Sequence changes in a minibinder against a peptidase C39-like domain

The target was a peptidase C39-like domain-containing protein from Candidatus Kaiserbacteria.

Target sequence: MIRAVLKSGNMQLSVPFYSQYRDVTDPAWQPRACGGVCLKMALDFLAPSFNTTIPTILELIEEATTHKAYSTGSGWVHRGMVFLAHNHGIPAYPEEFRSMEGSHARTLVHYGYQKIVETVRSGKPVIVSIEKGFVDGGSFHQVLIVGEKDNGETLIYHDPEAKDNSGAFREIEREKFCSHWRHFAIFVG

Starting binder sequence: MTAEEIIKKLEEIIKELEGLKKEAKKTNPVVAEFIQNLINSFKSQKEYVADQDKIRKLLEEEQ

Predicted starting complex, target first:
């Protein structure tokens, strides 16, 4: 019944939800762990397809610190997160949908949004960097896109900053997403 | 080098790695698994190159 309701959308991937505050047992990491938790959720979902297993959230975060995928000054570094995926046998690449001079912004954002939609339709989640809360001036935050509905006009996402399962399968409309998306993504799988 | 030429070379590398994986499976499954990880990585790079080429063409059409 719940699975049948979830399958009635255009695409919703059965990605496990983890919370920074519930599932990261080190309190010092809880407010900082968004990238690591997003990566853990995506990699756990993909791991069977690549015949691999993913370490615990804290082991992955420790690995990230060792390899400079996270640093106090920079936060979560996209190329470092890609390196972590590769270390566990799962392909990934980062992509930026903006130009250096700001030209073609509308076209690049539209293309990137459509790529996110098509990627989840193909069965792969997408890590995106946003203004936290989808509000102007929101701090750097990462969430995991796990689906879409309304012919791509709504994204379904996991927000690891929620303290419980209320962060799972949240919805955001295209216009609001694009207004607060930092135009960076990591494509995994 | 064009995106098409890069993609073609990546496909050639993947094809070679598929052959090496098949041979490695016969005697050393650990090495075969390592080769599979390389194959996956090159397929991902091919996707990236193709995507950048699509973006470049799209931006050229706006000119």

Every structure and every effect on binding described here was computed, not measured.

The first mutant of the binder, Glu47Gln with Glu62Trp, was expected to be a weaker binder, so the starting design remained the parent sequence. Neutral Gln47 still lay against the target's Tyr93 but gave up a salt bridge to its Lys124. Trp62 touched the target's Thr107 without the hydrogen bonds that glutamate had made to it and to His104. Either polar loss may have mattered.

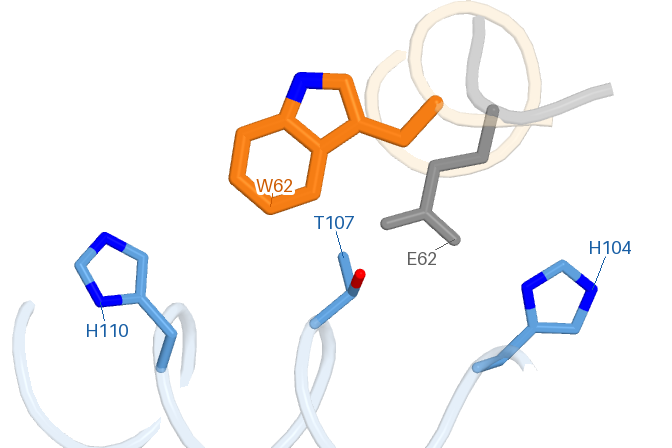
Glu62Trp near the target's His104, Thr107 and His110, with the old side chain in gray, the new in orange and target residues in blue. Here and below, any dashes link polar atoms that lie close in one sampled model; a bond that most other predictions lack is treated as absent in the text.

Asn40Ala with Ser44Asp gave a much weaker predicted binder and was discarded. Ala40 kept the target's Pro91 but lost its Phe50, while Asp44 hydrogen-bonded to the target's His86. The binder shifted, breaking its links from Glu47, Tyr48 and Gln52 to the target's Lys124, Tyr93 and Glu95, respectively. Aspartate may have needed more room than the site offered.

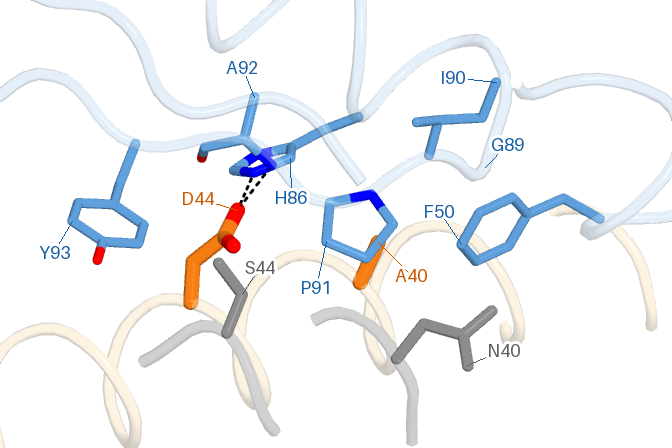
Ser44Asp and Asn40Ala near the target's Phe50, His86, Pro91 and Tyr93.

Ser41Gly, Lys54His and Ile55Val together were also expected to bind far more weakly. The mutant could not be placed reliably on the target. In the parent sequence, Lys54 and Ile55 had covered the target's Tyr111, with Ile55 also reaching Phe97, so shorter side chains may have exposed this aromatic patch. Glycine could also have loosened the helix.

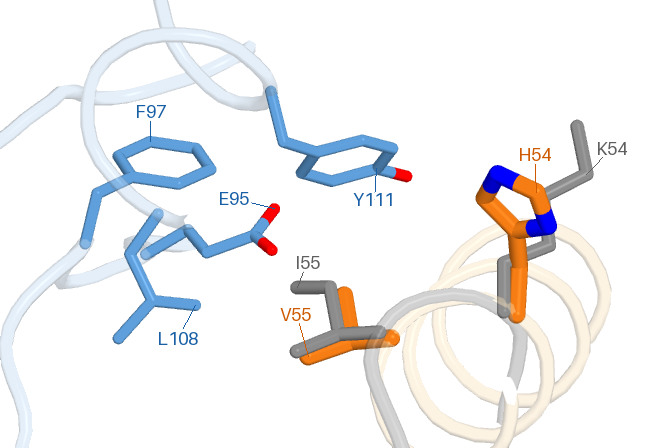
Ile55Val and Lys54His near the target's Phe97, Leu108 and Tyr111.

With Asn40Thr and Glu62Gln, the design was expected to be a stronger binder, and it became the parent sequence. Asn40 had touched the target's Phe50 and Pro91, whereas Thr40 nestled against His86 and the Gly89, Ile90 and Pro91 loop, a spot that plausibly suited its methyl group. Gln62 retained a hydrogen bond to the target's Thr107, and the binder's Ser44 gained one to His86. The gain came despite losing the Glu47 salt bridge and the contact of Ile55 with the target's Phe97.

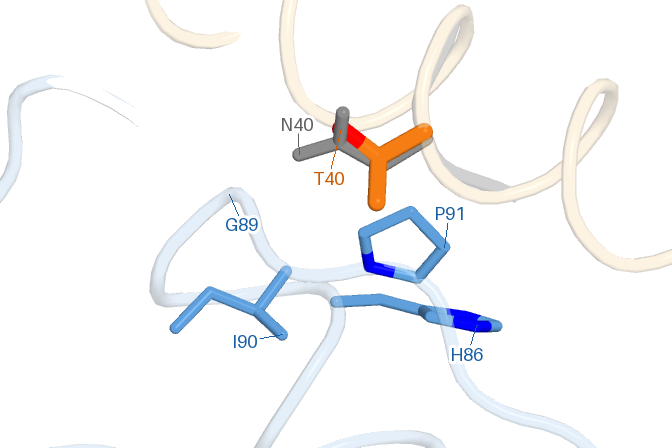
Asn40Thr near the target's His86, Gly89, Ile90 and Pro91, with the two binders superimposed.

Gln52Leu with Ile55Ala produced a much weaker predicted binder. Leucine could not make glutamine's hydrogen bond to the target's Glu95 and found no lasting partner. Ala55 still met the target's Tyr111, though with far less nonpolar surface to offer. Neither replacement was kept.

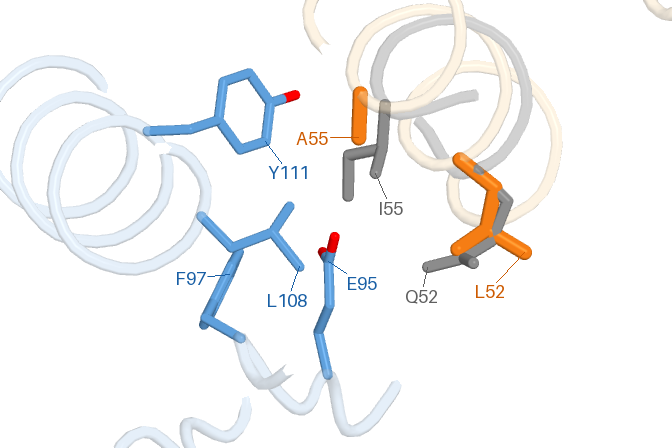
Ile55Ala and Gln52Leu near the target's Glu95, Phe97, Leu108 and Tyr111.

The mutant carrying Glu47Asp, Tyr48Asn and Leu58Ile was expected to be a far weaker binder too. Both shortened residues still touched the target's Tyr93, but Asn48 had no ring to set against it. Ile58, branched closer to the backbone than leucine, kept the target's Tyr111 and lost Thr107, and the binder moved out of its earlier position.

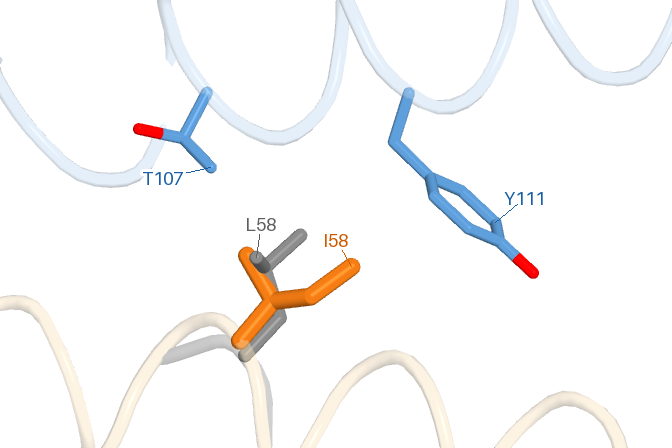
Leu58Ile near the target's Thr107 and Tyr111.

Combining Asn37Gln, Thr40Asn and Lys54Arg sharply weakened predicted binding. Gln37 only grazed the target's Asn87, where asparagine had rested. The restored Asn40 hydrogen-bonded to the target's Gly89 backbone but lacked threonine's broad fit, and Arg54 exchanged packing against the target's Tyr111 for a hydrogen bond. The new bonds apparently did not make up for the lost packing.

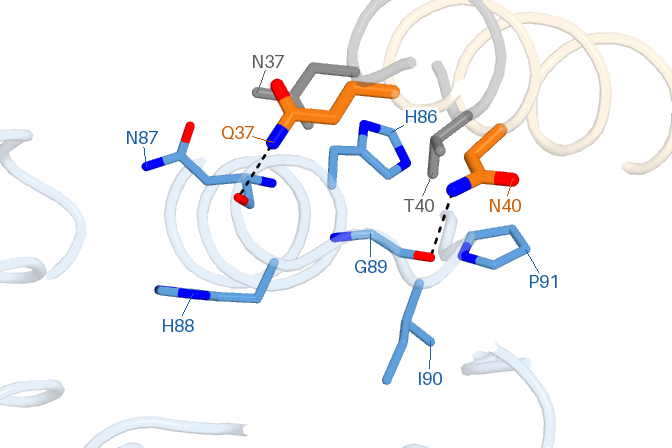
Thr40Asn and Asn37Gln near the target's His86, Asn87, Gly89 and Pro91.

Leu58Thr with Gln63Leu was expected to be a weaker binder. The smaller, more polar Thr58 scarcely reached the target's Thr107 and Tyr111, both of which leucine had covered. Gln63 had only brushed the target's His104, and Leu63 had no stable contact, making position 58 the likelier cause.

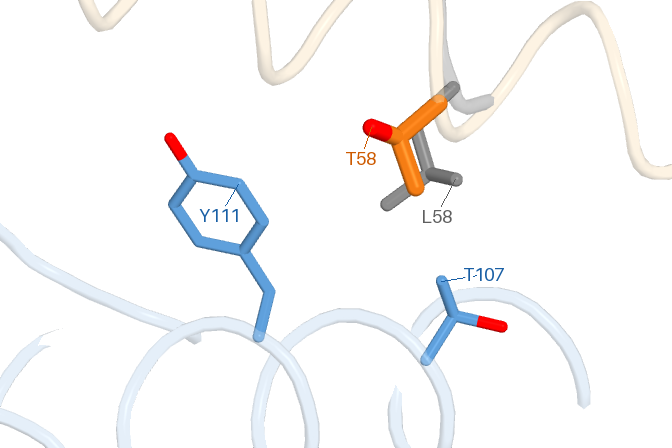
Leu58Thr near the target's Thr107 and Tyr111.

For Ser44Thr with Leu58Pro, the prediction was a much weaker binder, with no dependable binding position. Ser44 had hydrogen-bonded to the target's His86 and Ala92 backbone, where an extra methyl group may have been crowded. Proline removed the leucine side chain and probably distorted the helix as well.

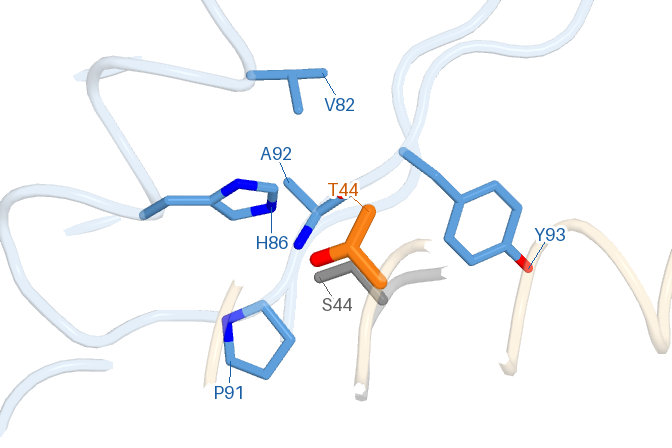
Ser44Thr, overlaid on the parent complex, near the target's His86, Pro91 and Ala92.

Ser44Asn, Glu47Leu and Leu58Ala likewise made a far weaker predicted binder whose placement was uncertain. This mutant enlarged residue 44, removed the charge beside the target's Tyr93 and cut back the side chain covering its Thr107 and Tyr111. Any of these could have contributed.

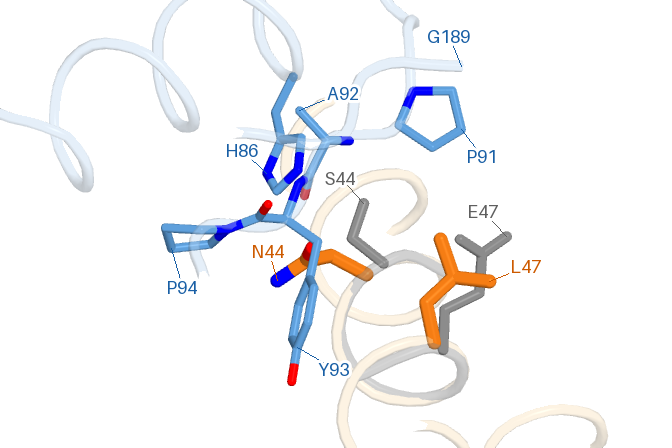
Ser44Asn and Glu47Leu near the target's His86, Ala92 and Tyr93.

A mutant with Glu47Asp, Tyr48Glu and Asp51Asn was expected to bind much more weakly, and no trustworthy complex emerged. Asp51 had formed a salt bridge with the target's Lys115 and a hydrogen bond with its Tyr111, and neutral asparagine could not supply the former. Glu48 also put a negative charge where an aromatic ring had met the target's Tyr93.

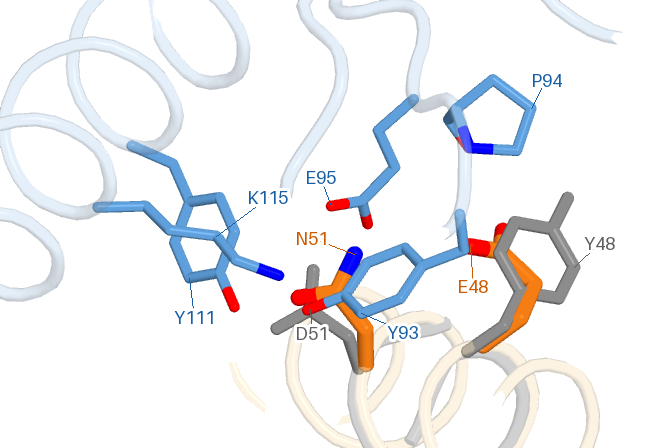
Asp51Asn and Tyr48Glu, overlaid on the parent complex, near the target's Tyr93, Glu95, Tyr111 and Lys115.

Tyr48Arg with Asp51Ser came out as a weaker predicted binder. Arg48 lay along the target's Tyr93 and Pro94. Ser51 hydrogen-bonded to the target's Glu95 and Lys115, but the salt bridge and the Tyr111 contacts were gone. Aspartate's interactions seemed worth its closeness to the like-charged Glu95.

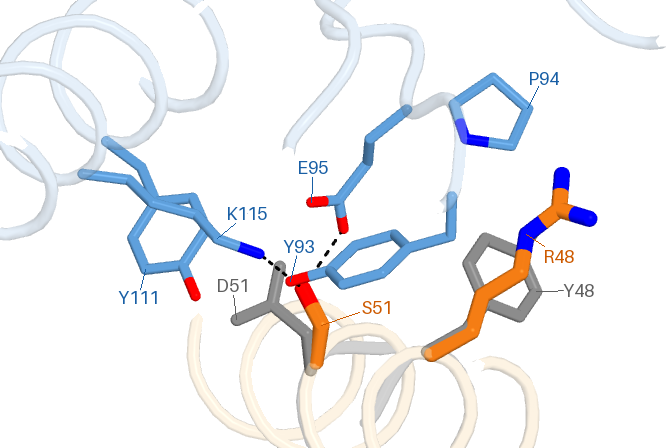
Asp51Ser and Tyr48Arg near the target's Tyr93, Glu95, Tyr111 and Lys115.

Pairing Asn37Leu with Leu58His was expected to give a far weaker binder. The mutant had no reliable placement, so its new contacts were unknown. Asn37 had rested on the target's Asn87, and at position 58 a rigid, polar ring may have been a poor substitute for leucine against the target's Thr107 and Tyr111.

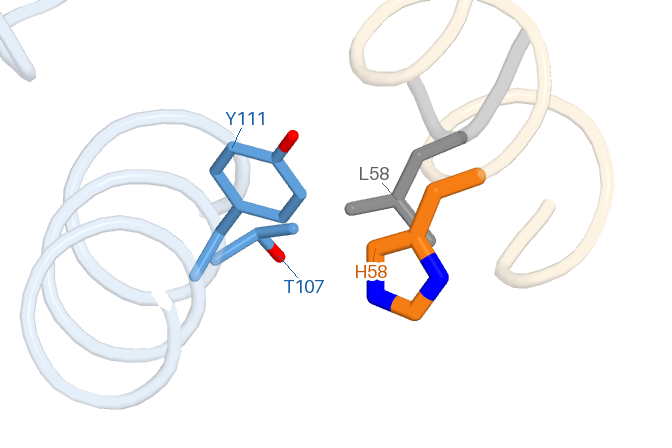
Leu58His, overlaid on the parent complex, near the target's Thr107 and Tyr111.

Lys54Gly with Leu58Met also yielded a much weaker predicted binder with no settled position. Both original residues had leaned on the target's Tyr111. Methionine preserved the nonpolar character, but glycine removed lysine's long carbon chain and tends to destabilize helices, so methionine could not be judged alone.

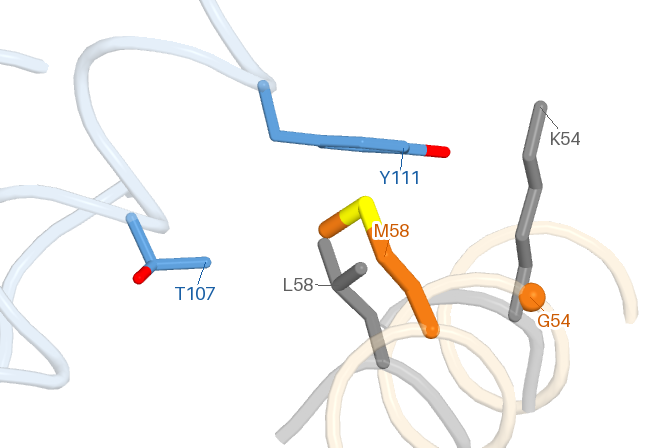
Leu58Met and Lys54Gly, overlaid on the parent complex, near the target's Thr107 and Tyr111.

Predicted binding fell steeply with Ser44Asp, Leu58Ala and Leu59Val, and the complex was again poorly defined. Besides enlarging residue 44, the mutant shrank both leucines that had covered the target's helix at His104, Thr107 and Tyr111. The parent sequence still carried only Asn40Thr and Glu62Gln.

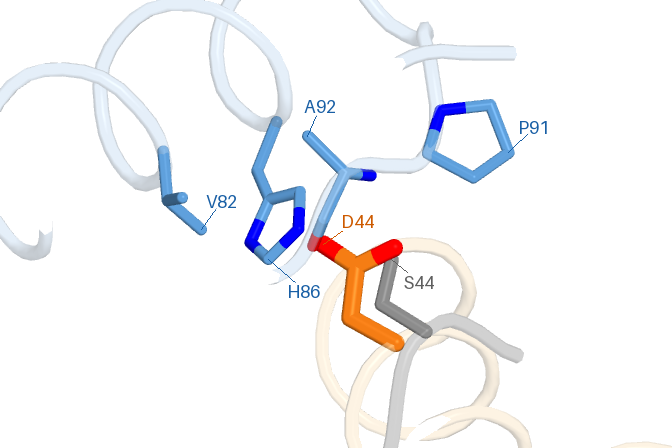
Ser44Asp, overlaid on the parent complex, near the target's His86, Pro91 and Ala92.

Asn37Val with Ser44Gly was expected to be a stronger binder and became the new parent sequence. Val37 took over asparagine's contact with the target's Asn87. Gly44 gave up serine's hydrogen bonds and only skimmed the target, yet the binder's Lys43 now reached the target's Pro91, and Ile55 its Leu108. Removing the side chain may have let the helix settle closer, consistent with the poor showing of mutants with larger residues there, although valine may also have helped.

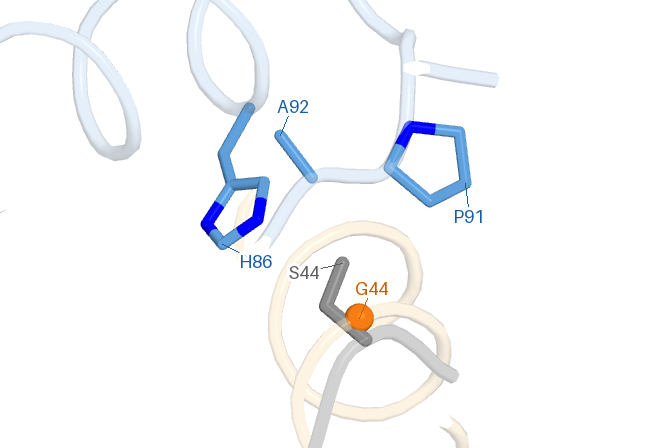
Ser44Gly near the target's His86, Pro91 and Ala92.

Adding Glu33His, Gln36Asn and Ser41Ala gave a stronger predicted binder again, and all were kept. Glu33 had had no steady partner, whereas His33 lay against the target's Asn87 and hydrogen-bonded to it. Asn36 came within grazing distance of the target's Gly89, and helix-favoring Ala41 kept serine's contact with His86. The binder's Val37 moved from the target's Asn87 to Phe83 and His86, a plausibly better match for a nonpolar side chain, and the salt bridge from Glu47 to the target's Lys124 returned.

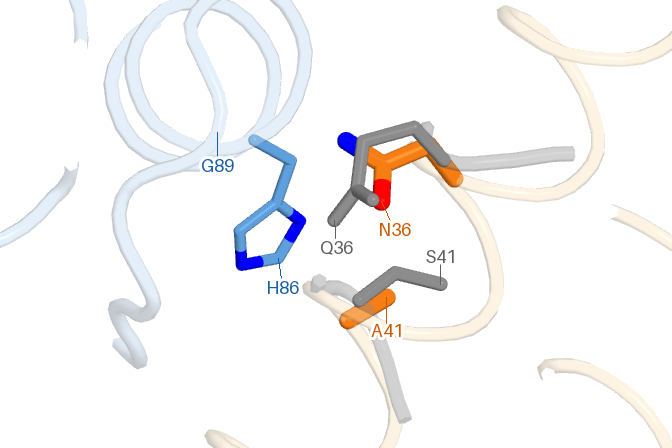
Ser41Ala and Gln36Asn near the target's His86 and Gly89.

That mutant was the best design, expected to be a much stronger binder than the start, and its interface was predicted with confidence. It carried Glu33His, Gln36Asn, Asn37Val, Asn40Thr, Ser41Ala, Ser44Gly and Glu62Gln.

Final binder sequence: MTAEEIIKKLEEIIKELEGLKKEAKKTNPVVAHFINVLITAFKGQKEYVADQDKIRKLLEEQQ

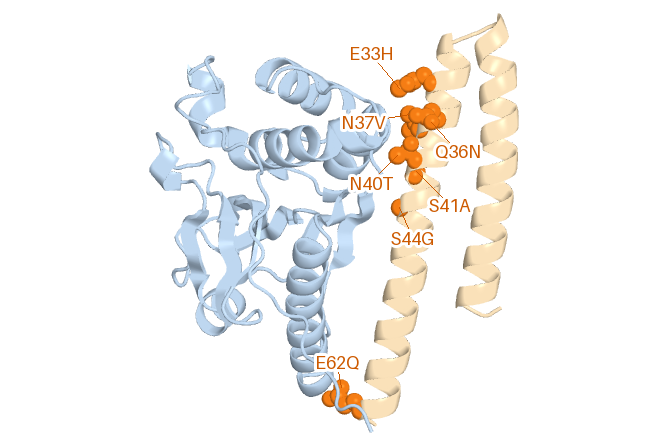
The final complex, with the target in pale blue, the binder in pale orange and side chains that differ from the start as orange spheres.

Overall, the predictions favored one long binder helix laid across the target, though no replacement was tested alone. At its N-terminal end they favored His33 as a hydrogen-bonding partner for the target's Asn87, compact Val37, Thr40 and Ala41 against the target's Phe83, His86 and Gly89 to Pro91 loop, and minimal bulk at position 44. In the middle, they favored Glu47 and aromatic Tyr48 over the target's Tyr93, with Glu47 able to reach Lys124. Acidic Asp51 suited the target's Lys115 and Tyr111, and polar Gln52 its Glu95.

Toward the C-terminus, the predictions favored keeping the binder's Lys54, Ile55, Leu58 and Leu59 to cover the target's Phe97, His104, Thr107, Leu108 and Tyr111, with Gln62 hydrogen-bonding to Thr107 and the Ser103 backbone. They disfavored mutants that enlarged residue 44, removed the charge at 51, shortened Ile55 or replaced Leu58, and new hydrogen bonds did not appear to compensate for lost packing.